# Fitting an antibody to a basic helical surface of ribosomal protein uL29

The helical site on bacterial large ribosomal subunit protein uL29 poses a mixed chemical problem. Positively charged lysines and arginines lie beside nonpolar phenylalanines and alanines, so a binder must cover greasy surface while compensating any charge it removes from water. Here the binder is an antibody Fv. All structures and binding outcomes below come from computation, and none has been measured.

Target sequence: MADKKNSSSAKMEDMRTKTDDQLETDLGDLKKEAFNLRFQAATNQLEKPSRMREVRRTIAQIKTLQTERAKAAAAEKA

Starting design: VH: QITLKESGPTLVKPTQTLTLTCTVSGFSLTENSIHWIRQPPGKALEWLGVIFHDNEKLYNAAFMSRLTITKDNSKNQVVLTMNNMDPVDTATYYCARMTELATGLDYWGQGTLVTVSS VL: DIQMTQSPSSLSASVGDRVTITCKASQDIFLDTAWYQQKPGKAPKLLIYDGNDRFTGVPDRFSGSGYGTDFTFTISSLQPEDIATYFCQQDNLGRLTFGQGTKLEIK

Backbone model:
């Protein structure tokens, strides 16, 4: 099944086109969404468990990209 | 200044009910969740449960049948009640805060040792 | 329940050494980990949250890394005041589990 691989690759390539400020804003929004989803799970109101997994995965992808950019910036100044 | 402090009895007899109060200061219980954690002497930390900002609760399945967490937002208090105490429940009991934007317990009370013995 | 298997259980190192502690989760927890320092008779103190973010006031020598199931905590240059027990913790939809702890001693 290629759908997950293609979606993840396309999603990551789309993220790479965003600015540092856009990534930081997206990260903040996703963390807020994750908080609300935890709350919904505690109340048995979580209707889309797959959204929680997607949110957690996207947060990790953004943080990976931010780390890559920080390393690249440090290497350029060296 | 953010503080949490556990209070209640330090000695409990087997079968009795333990009631501990966590009194908080420097933040609102309407915006923060409070977790209860215990640590038997010399052993690992054990999560007991959480009460969320909106009064919803999750409990560790191992304690669910005898554990209740409640709160009073206006008094800045969270209360742990654990029924049918046993000597194996001897531990230091902590309350700790987790904010809406972090997955870590950023502030802890100093803990209170509860000894369960005849 | 998600289990956190922490290793080693104890570790002895010299001042200036690089110290590495690992935690393995029994299932994918993404970045939802934290690391704590606990000194005898004291409550744990948060060092690392959200996998790799340092808590306020935590020295740069402390770091976290990993994703999914395998997580690493590192002290880049051990200091005398770092003698403590260290714990990892996972967060899965508000349910927490702690590792067994690593007792760190200085030679």
């Amino acid at each position: 099944m290629a759908d997950k691989k293609n979606s993840s690759s396309a999603k990551m390539e789309d993220m790479r086109t965003k600015t540092d400020d856009q990534l930081e804003t997206d990260l903040g929004d996703l963390k807020k969404e994750a908080f609300n989803l935890r709350f919904q799970a505690a109340t048995n109101q979580l209707e889309k468990p797959s959204r929680m997994r997607e949110v957690r995965r996207t947060i990790a992808q953004i943080k990976t990209l931010q780390t890559e950019r920080a390393k690249a910036a440090a290497a350029e100044k060296a | 200044q953010i503080t949490l402090k556990e209070s209640g009895p330090t000695l409990v007899k087997p079968t009795q009910t333990l009631t501990l109060t966590c009194t908080v200061s420097g933040f609102s219980l309407t915006e923060n969740s409070i977790h209860w954690i215990r640590q038997p002497p010399g052993k690992a930390l054990e999560w007991l449960g959480v009460i969320f900002h909106d009064n919803e609760k999750l409990y560790n399945a191992a304690f669910m049948s005898r554990l209740t967490i409640t709160k009073d937002n206006s008094k800045n208090q969270v209360v742990l009640t654990m029924n049918n105490m046993d000597p194996v429940d001897t531990a230091t009991y902590y309350c700790a805060r987790m904010t809406e934007l972090a997955t870590g317990l950023d502030y802890w009370g100093q803990g209170t040792l509860v000894t369960v013995s005849s | 329940d998600i289990q956190m298997t922490q290793s080693p259980s104890s570790l002895s190192a010299s001042v200036g050494d690089r110290v590495t502690i690992t935690c393995k989760a029994s299932q994918d927890i993404f970045l939802d980990t934290a690391w704590y320092q606990q000194k005898p008779g004291k409550a744990p103190k948060l060092l690392i949250y959200d996998g790799n973010d340092r808590f306020t006031g935590v020295p740069d020598r402390f770091s976290g890394s990993g994703y999914g199931t395998d997580f690493t905590f590192t002290i880049s240059s051990l200091q005398p005041e770092d003698i403590a027990t260290y714990f990892c913790q996972q967060d899965n939809l508000g349910r927490l589990t702690f590792g067994q702890g690593t007792k760190l001693e200085i030679k």

Antibody residues carry the label HC (heavy chain) or LC (light chain) and are numbered sequentially along each chain. Unlabelled residues belong to the target. Each design is built from, and compared with, the best one so far, called the template.

## Design 1

The substitutions are HC p.Lys57Tyr / LC p.Leu31Phe. In CDR-H2, HC Lys57 only grazes Ala42, while LC Leu31 in CDR-L1 rests against Ala60 and Lys63.

The pair is predicted to impair binding. No reliable pose emerges, so the new contacts are unknown. A rigid ring may fit poorly beside Ala60, but either substitution could be responsible.

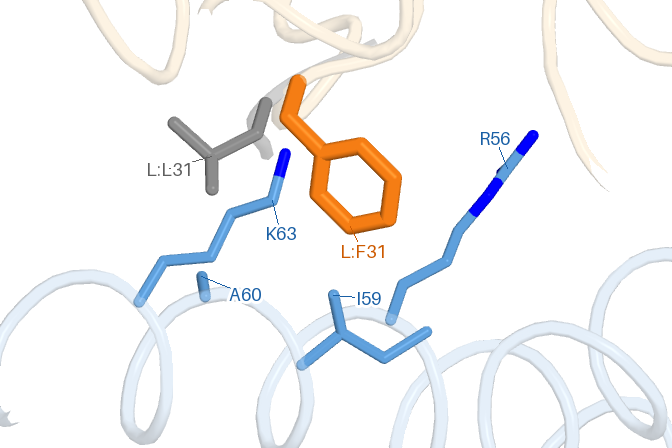
LC p.Leu31Phe near Ala60 and Lys63, with the old side chain gray, the new one orange and target residues blue. The close-ups each come from a single predicted structure, whose polar contacts are dashed; a bond that most other predictions lack is treated as absent in the text.

## Design 2

In LC p.Phe30Tyr / p.Asp53Thr, the original CDR-L1 phenylalanine lies against Arg53, Arg56 and Arg57. The CDR-L2 aspartate forms salt bridges with Lys31 and Lys63.

Computed binding goes down, and the antibody's placement becomes uncertain. Neutral threonine cannot form salt bridges, a plausible cost, although the added ring hydroxyl may also matter.

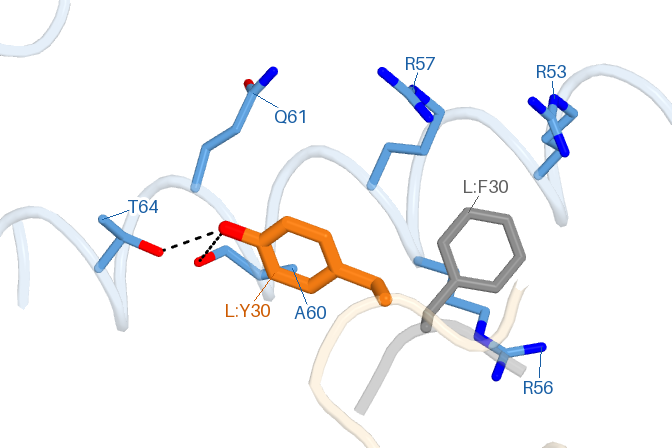
LC p.Phe30Tyr beside Arg53, Arg56 and Arg57.

## Design 3

LC p.Asp32Gln / p.Asp91Lys replaces two acids. LC Asp32 in CDR-L1 pairs with Arg38 and Arg56. LC Asp91 in CDR-L3 pairs with Arg38 and has a backbone hydrogen bond to Arg56.

This change is predicted to impair binding and yields no dependable structure. Removing two negative charges and adding a positive one probably makes this surface less welcoming to arginine.

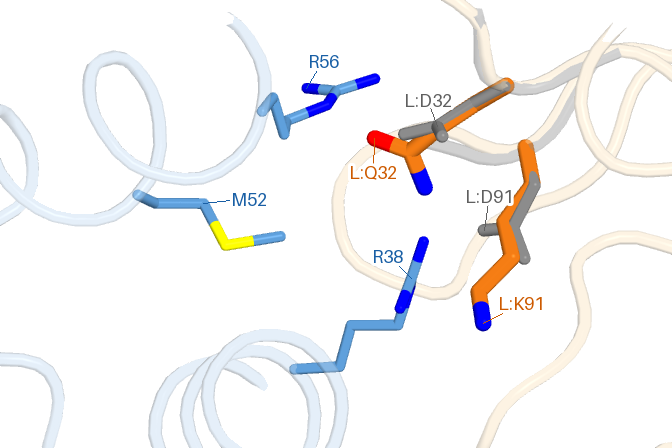
LC p.Asp32Gln / p.Asp91Lys overlaid on the template pose, with Arg38, Met52 and Arg56.

## Design 4

Next comes HC p.Phe52Val / LC p.Ile29Tyr. HC Phe52 in CDR-H2 covers Ala42, and LC Ile29 in CDR-L1 shares a backbone hydrogen bond with Arg56.

Computed binding falls, with no trustworthy pose to explain why. Valine may be too short to replace the ring, or tyrosine may disturb the light-chain loop.

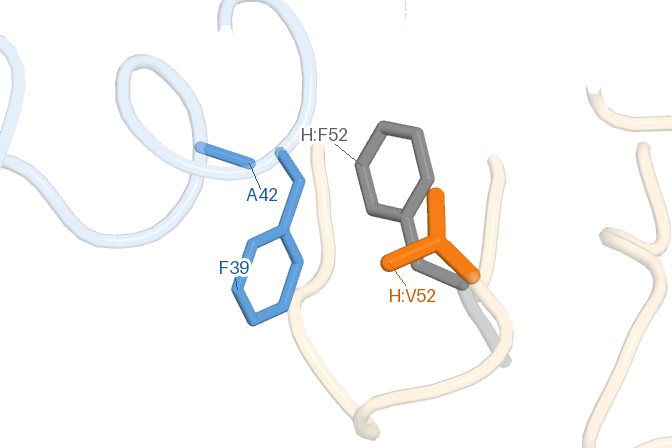
HC p.Phe52Val overlaid on the template pose, with Phe39 and Ala42.

## Design 5

HC p.Thr103Ser / LC p.Asp53Glu makes two conservative exchanges. HC Thr103 in CDR-H3 brushes Arg38, while LC Asp53 bridges Lys31 and Lys63.

Together they are predicted to impair binding. The complex cannot be placed with confidence, and the cause remains open. Preserving charge and functional groups does not guarantee an equivalent fit.

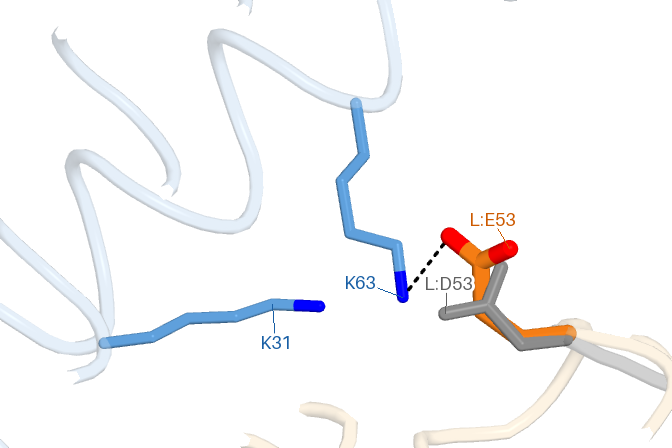
LC p.Asp53Glu with Lys31 and Lys63.

## Design 6

LC p.Ile29Trp / p.Leu31Tyr / p.Leu93Trp introduces three aromatics. LC Ile29 has its backbone bond to Arg56, LC Leu31 meets Ala60 and Lys63, and LC Leu93 in CDR-L3 touches Ala41 and Met52.

Computed binding drops, and no convincing arrangement is found. Crowding is a reasonable guess, consistent with design 1, which also puts a ring at LC 31.

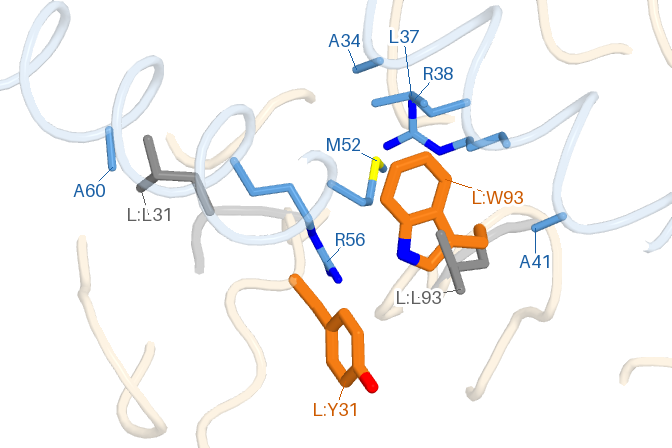
LC p.Leu31Tyr / p.Leu93Trp overlaid on the template pose, near Ala41, Met52 and Ala60.

## Design 7

HC p.Phe52Tyr / p.Glu56Gln alters CDR-H2, where the phenylalanine contacts Ala42 and the glutamate lies against Thr43.

The pair is predicted to improve binding, and this design becomes the template. Both new residues keep those contacts and also reach Phe39, although LC Asp91 loses its backbone bond to Arg56. Fuller coverage of this uncharged patch probably helps, as may removing a charge that has no salt-bridge partner. The two contributions cannot be separated.

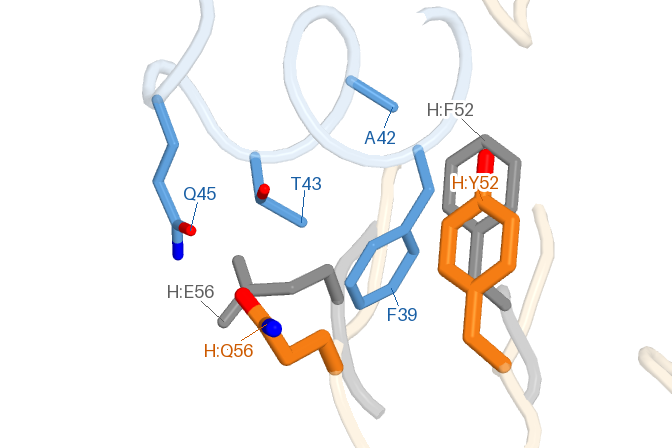
HC p.Phe52Tyr / p.Glu56Gln with Phe39, Ala42, Thr43 and Gln45.

## Design 8

The substitutions are LC p.Asp32Asn / p.Asp53Gly. In the current template, LC Asp32 pairs with Arg56, and LC Asp53 with Lys31 and Lys63.

Computed binding goes down sharply, leaving no reliable pose. Neither replacement is charged, so losing salt bridges at two places is the likely cause, in keeping with designs 2 and 3.

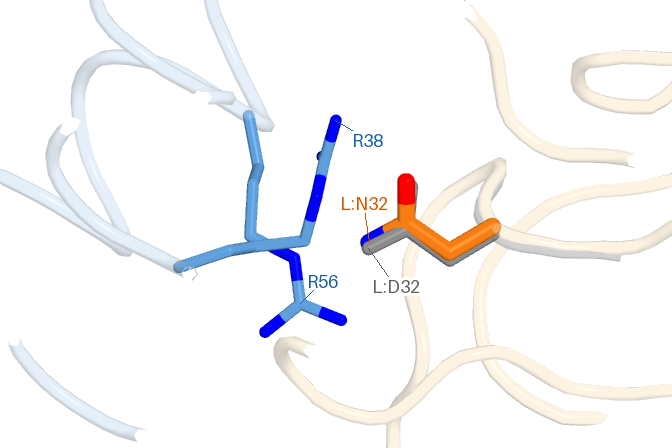
LC p.Asp32Asn overlaid on the template pose, with Arg38 and Arg56.

## Design 9

HC p.Met98Gly / p.Glu100Leu changes CDR-H3. The methionine has no persistent target contact, and the glutamate leans on Phe35.

The combination is predicted to impair binding. HC Leu100 still meets Phe35, HC Gly98 gains no steady partner, and the backbone bond between LC Ile29 and Arg56 disappears. Glycine might loosen the loop, but the contacts offer no clear explanation.

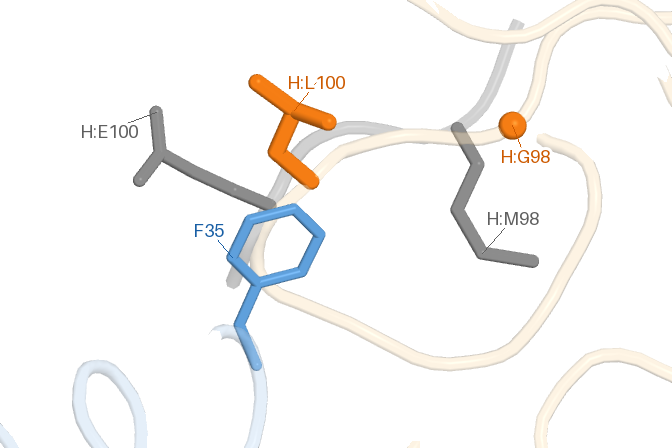
HC p.Met98Gly / p.Glu100Leu with Phe35.

## Design 10

HC p.Leu101Tyr / LC p.Asn92Ser involves both CDR3 loops. HC Leu101 touches Lys32, while LC Asn92 has no stable target contact in this template.

Computed binding goes up markedly, and both substitutions are carried forward. HC Tyr101 spans Lys32 and Phe35, and LC Ser92 hydrogen-bonds to Arg56, including through the backbone. Tyrosine plausibly suits its place because a broad ring can meet both lysine's hydrocarbon stem and another ring. The combined gains apparently outweigh lost contacts between HC Glu100 and Phe35, LC Ile29 and Arg56, and LC Leu93 and Ala41.

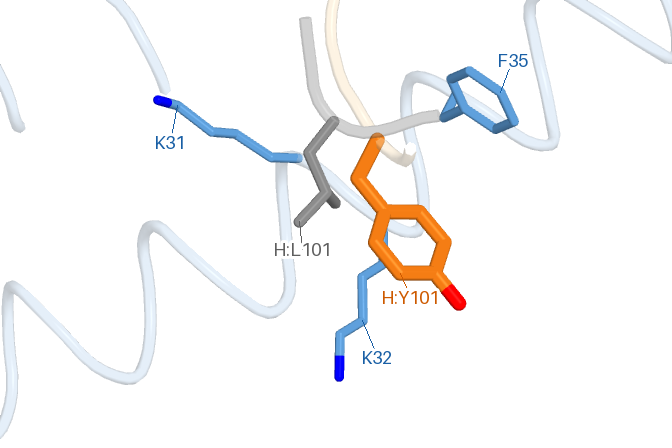
HC p.Leu101Tyr beside Lys31, Lys32 and Phe35.

## Design 11

This design combines HC p.His53Trp / LC p.Asp32Glu / LC p.Ser92Tyr. HC His53 in CDR-H2 touches Phe39, LC Asp32 pairs with Arg38 and Arg56, and LC Ser92 hydrogen-bonds to Arg56.

The set is predicted to improve binding and gives the new template. HC Trp53 covers Phe35 and Phe39. LC Glu32 retains both salt bridges, LC Tyr92 retains the backbone bond, and both press against Arg56.

Elsewhere, Arg38 gains a backbone hydrogen bond with HC Ala102 and a salt bridge with LC Asp91. LC Leu93 meets Met52, while HC Gln56 loses a hydrogen bond to Gln45. The larger side chains probably fill the interface better while preserving charge pairing, though none can be credited alone.

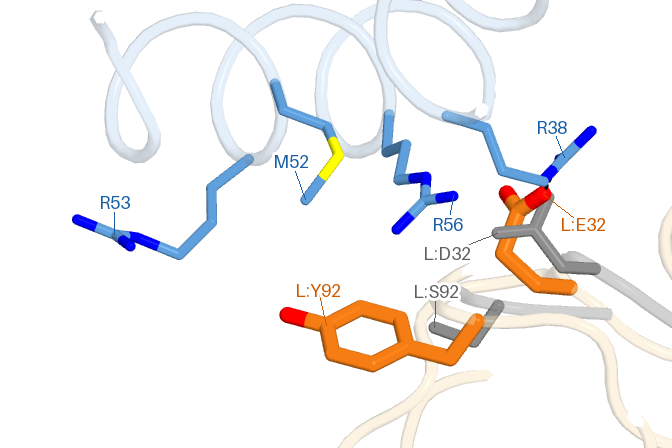
LC p.Asp32Glu / p.Ser92Tyr with Arg38, Met52, Arg53 and Arg56.

## Design 12

HC p.Tyr52Gly / LC p.Asp50Arg / LC p.Tyr92Trp spans three loops. HC Tyr52 covers Phe39, Ala42 and Thr43. LC Asp50 in CDR-L2 has a backbone hydrogen bond to Lys63, and LC Tyr92 holds Arg56.

Computed binding declines, and the antibody adopts a different pose. HC Gly52 merely skims Phe35, LC Arg50 has only glancing contact with Arg56, Arg57 and Ala60, and LC Trp92 lies against Pro49, Met52 and Arg53. Deleting a ring and adding positive charge near a basic surface could each destabilize the earlier arrangement.

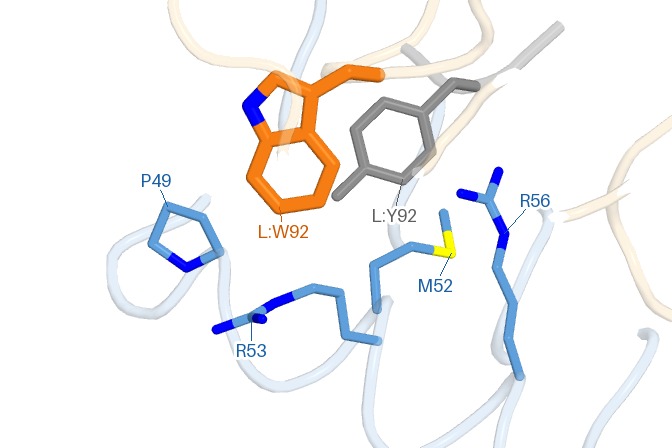
LC p.Tyr92Trp with Pro49, Met52, Arg53 and Arg56.

## Design 13

In HC p.Trp53Ser / LC p.Asp53Glu, the outgoing tryptophan covers Phe35 and Phe39, and the aspartate bridges Lys31 and Lys63.

These substitutions are predicted to impair binding severely. LC Glu53 keeps both salt bridges, but HC Ser53 makes no lasting contact. Nearby, HC Tyr52 releases Ala42 and Thr43, and HC Asp54 releases Phe39. Lost CDR-H2 packing is the likelier cause, although the glutamate, also present in design 5, may contribute.

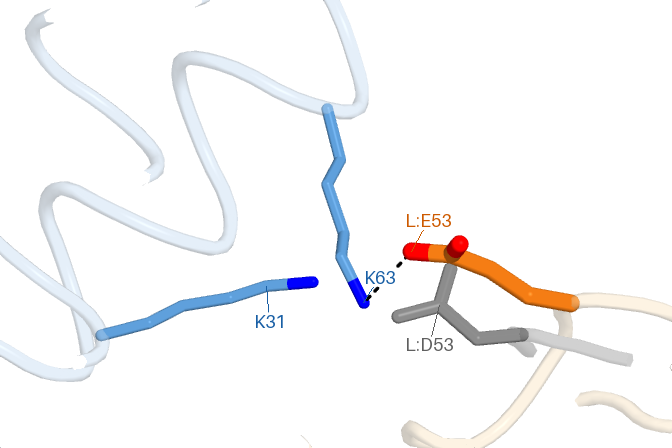
LC p.Asp53Glu near Lys31 and Lys63.

## Design 14

LC p.Glu32Asp / p.Asp50Thr shortens the acid that engages Arg38 and Arg56 and replaces the residue sharing a backbone bond with Lys63.

Computed binding falls steeply. LC Asp32 preserves the arginine contacts, whereas LC Thr50 scarcely reaches Lys63, and HC Tyr52 loses Ala42. Since earlier templates accommodate LC Asp32, suspicion falls on removing the acid at LC 50, as in design 12. The shorter reach at LC 32 could still matter among its new neighbours.

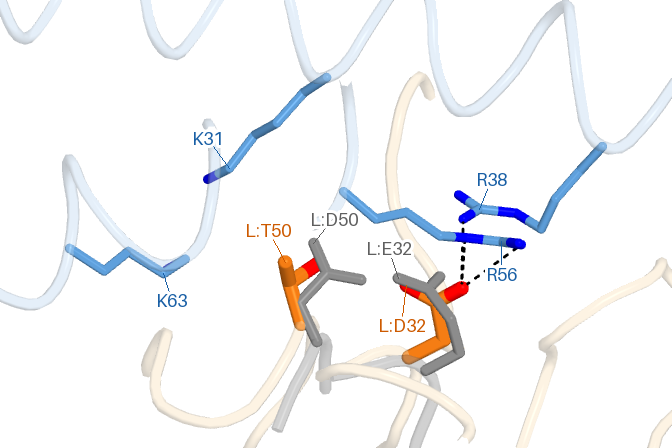
LC p.Glu32Asp / p.Asp50Thr with Lys31, Arg38, Arg56 and Lys63.

## Design 15

The substitutions are HC p.Tyr52Arg / p.Leu58Phe / p.Tyr101Arg. HC Tyr52 contacts Phe39, Ala42 and Thr43, its CDR-H2 neighbour HC Leu58 touches Ala42, and HC Tyr101 spans Lys32 and Phe35.

This combination is predicted to impair binding greatly, and the pose shifts. HC Arg52 meets Phe35, HC Phe58 meets Phe39, and HC Arg101 sits close to the like-charged Lys32. HC Trp53 and HC Asp54 lose their phenylalanine contacts. Repulsion and disrupted packing probably outweigh the light-chain gains, which include a salt bridge from LC Asp28 to Arg56.

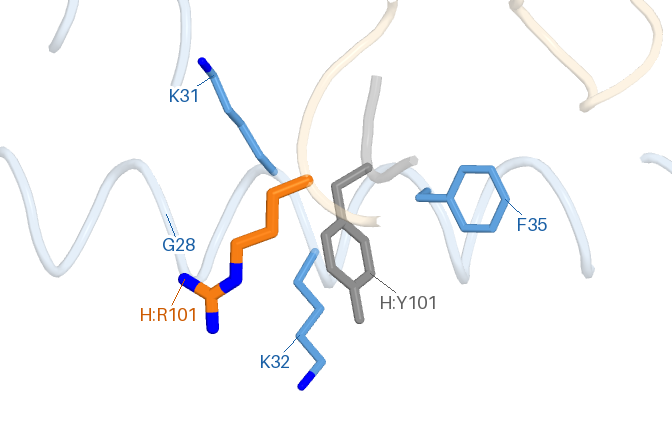
HC p.Tyr101Arg with Lys31, Lys32 and Phe35.

## What the target wants from a binder

Design 11 is the best overall, with computed binding far above that of the starting antibody. It carries HC p.Phe52Tyr / p.His53Trp / p.Glu56Gln / p.Leu101Tyr and LC p.Asp32Glu / p.Asn92Tyr, and its interface is modelled with confidence.

Final design: VH: QITLKESGPTLVKPTQTLTLTCTVSGFSLTENSIHWIRQPPGKALEWLGVIYWDNQKLYNAAFMSRLTITKDNSKNQVVLTMNNMDPVDTATYYCARMTEYATGLDYWGQGTLVTVSS VL: DIQMTQSPSSLSASVGDRVTITCKASQDIFLETAWYQQKPGKAPKLLIYDGNDRFTGVPDRFSGSGYGTDFTFTISSLQPEDIATYFCQQDYLGRLTFGQGTKLEIK

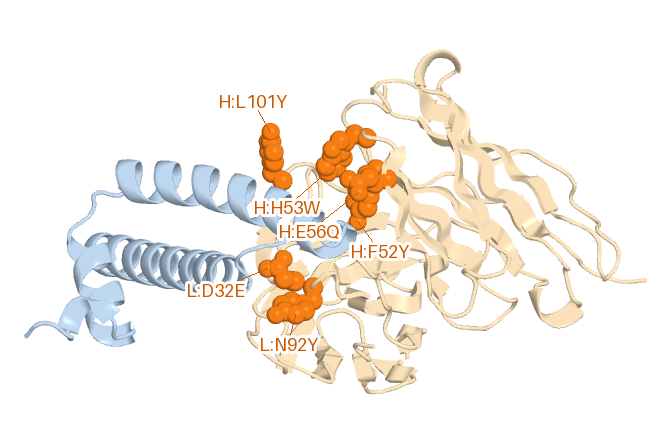
The final complex, with the target pale blue, the binder pale orange and side chains that differ from the start as orange spheres.

The predictions favor a division of labor between the chains. On the heavy chain, they favor large aromatics: HC Tyr52, HC Trp53 and HC Tyr101 cover the patch around Phe35, Phe39 and Ala42, bordered by nonpolar HC Leu58 and neutral HC Gln56.

On the light chain, they favor acids facing the target's positive charges. LC Glu32 pairs with Arg38 and Arg56, LC Asp91 with Arg38, and LC Asp53 with Lys31 and Lys63, with LC Asp50 alongside. The rings of LC Phe30 and LC Tyr92 add packing around Arg56, while leucines at LC 31 and LC 93 meet Ala60 and Met52.

Because every design changes several residues, these preferences are inferences from combinations. The predictions argue against neutralizing or reversing those light-chain acids, shrinking the heavy-chain aromatics or exchanging them for arginine, and replacing the two light-chain leucines with bulky rings. They favor extending aromatic coverage while keeping the charge pairs intact.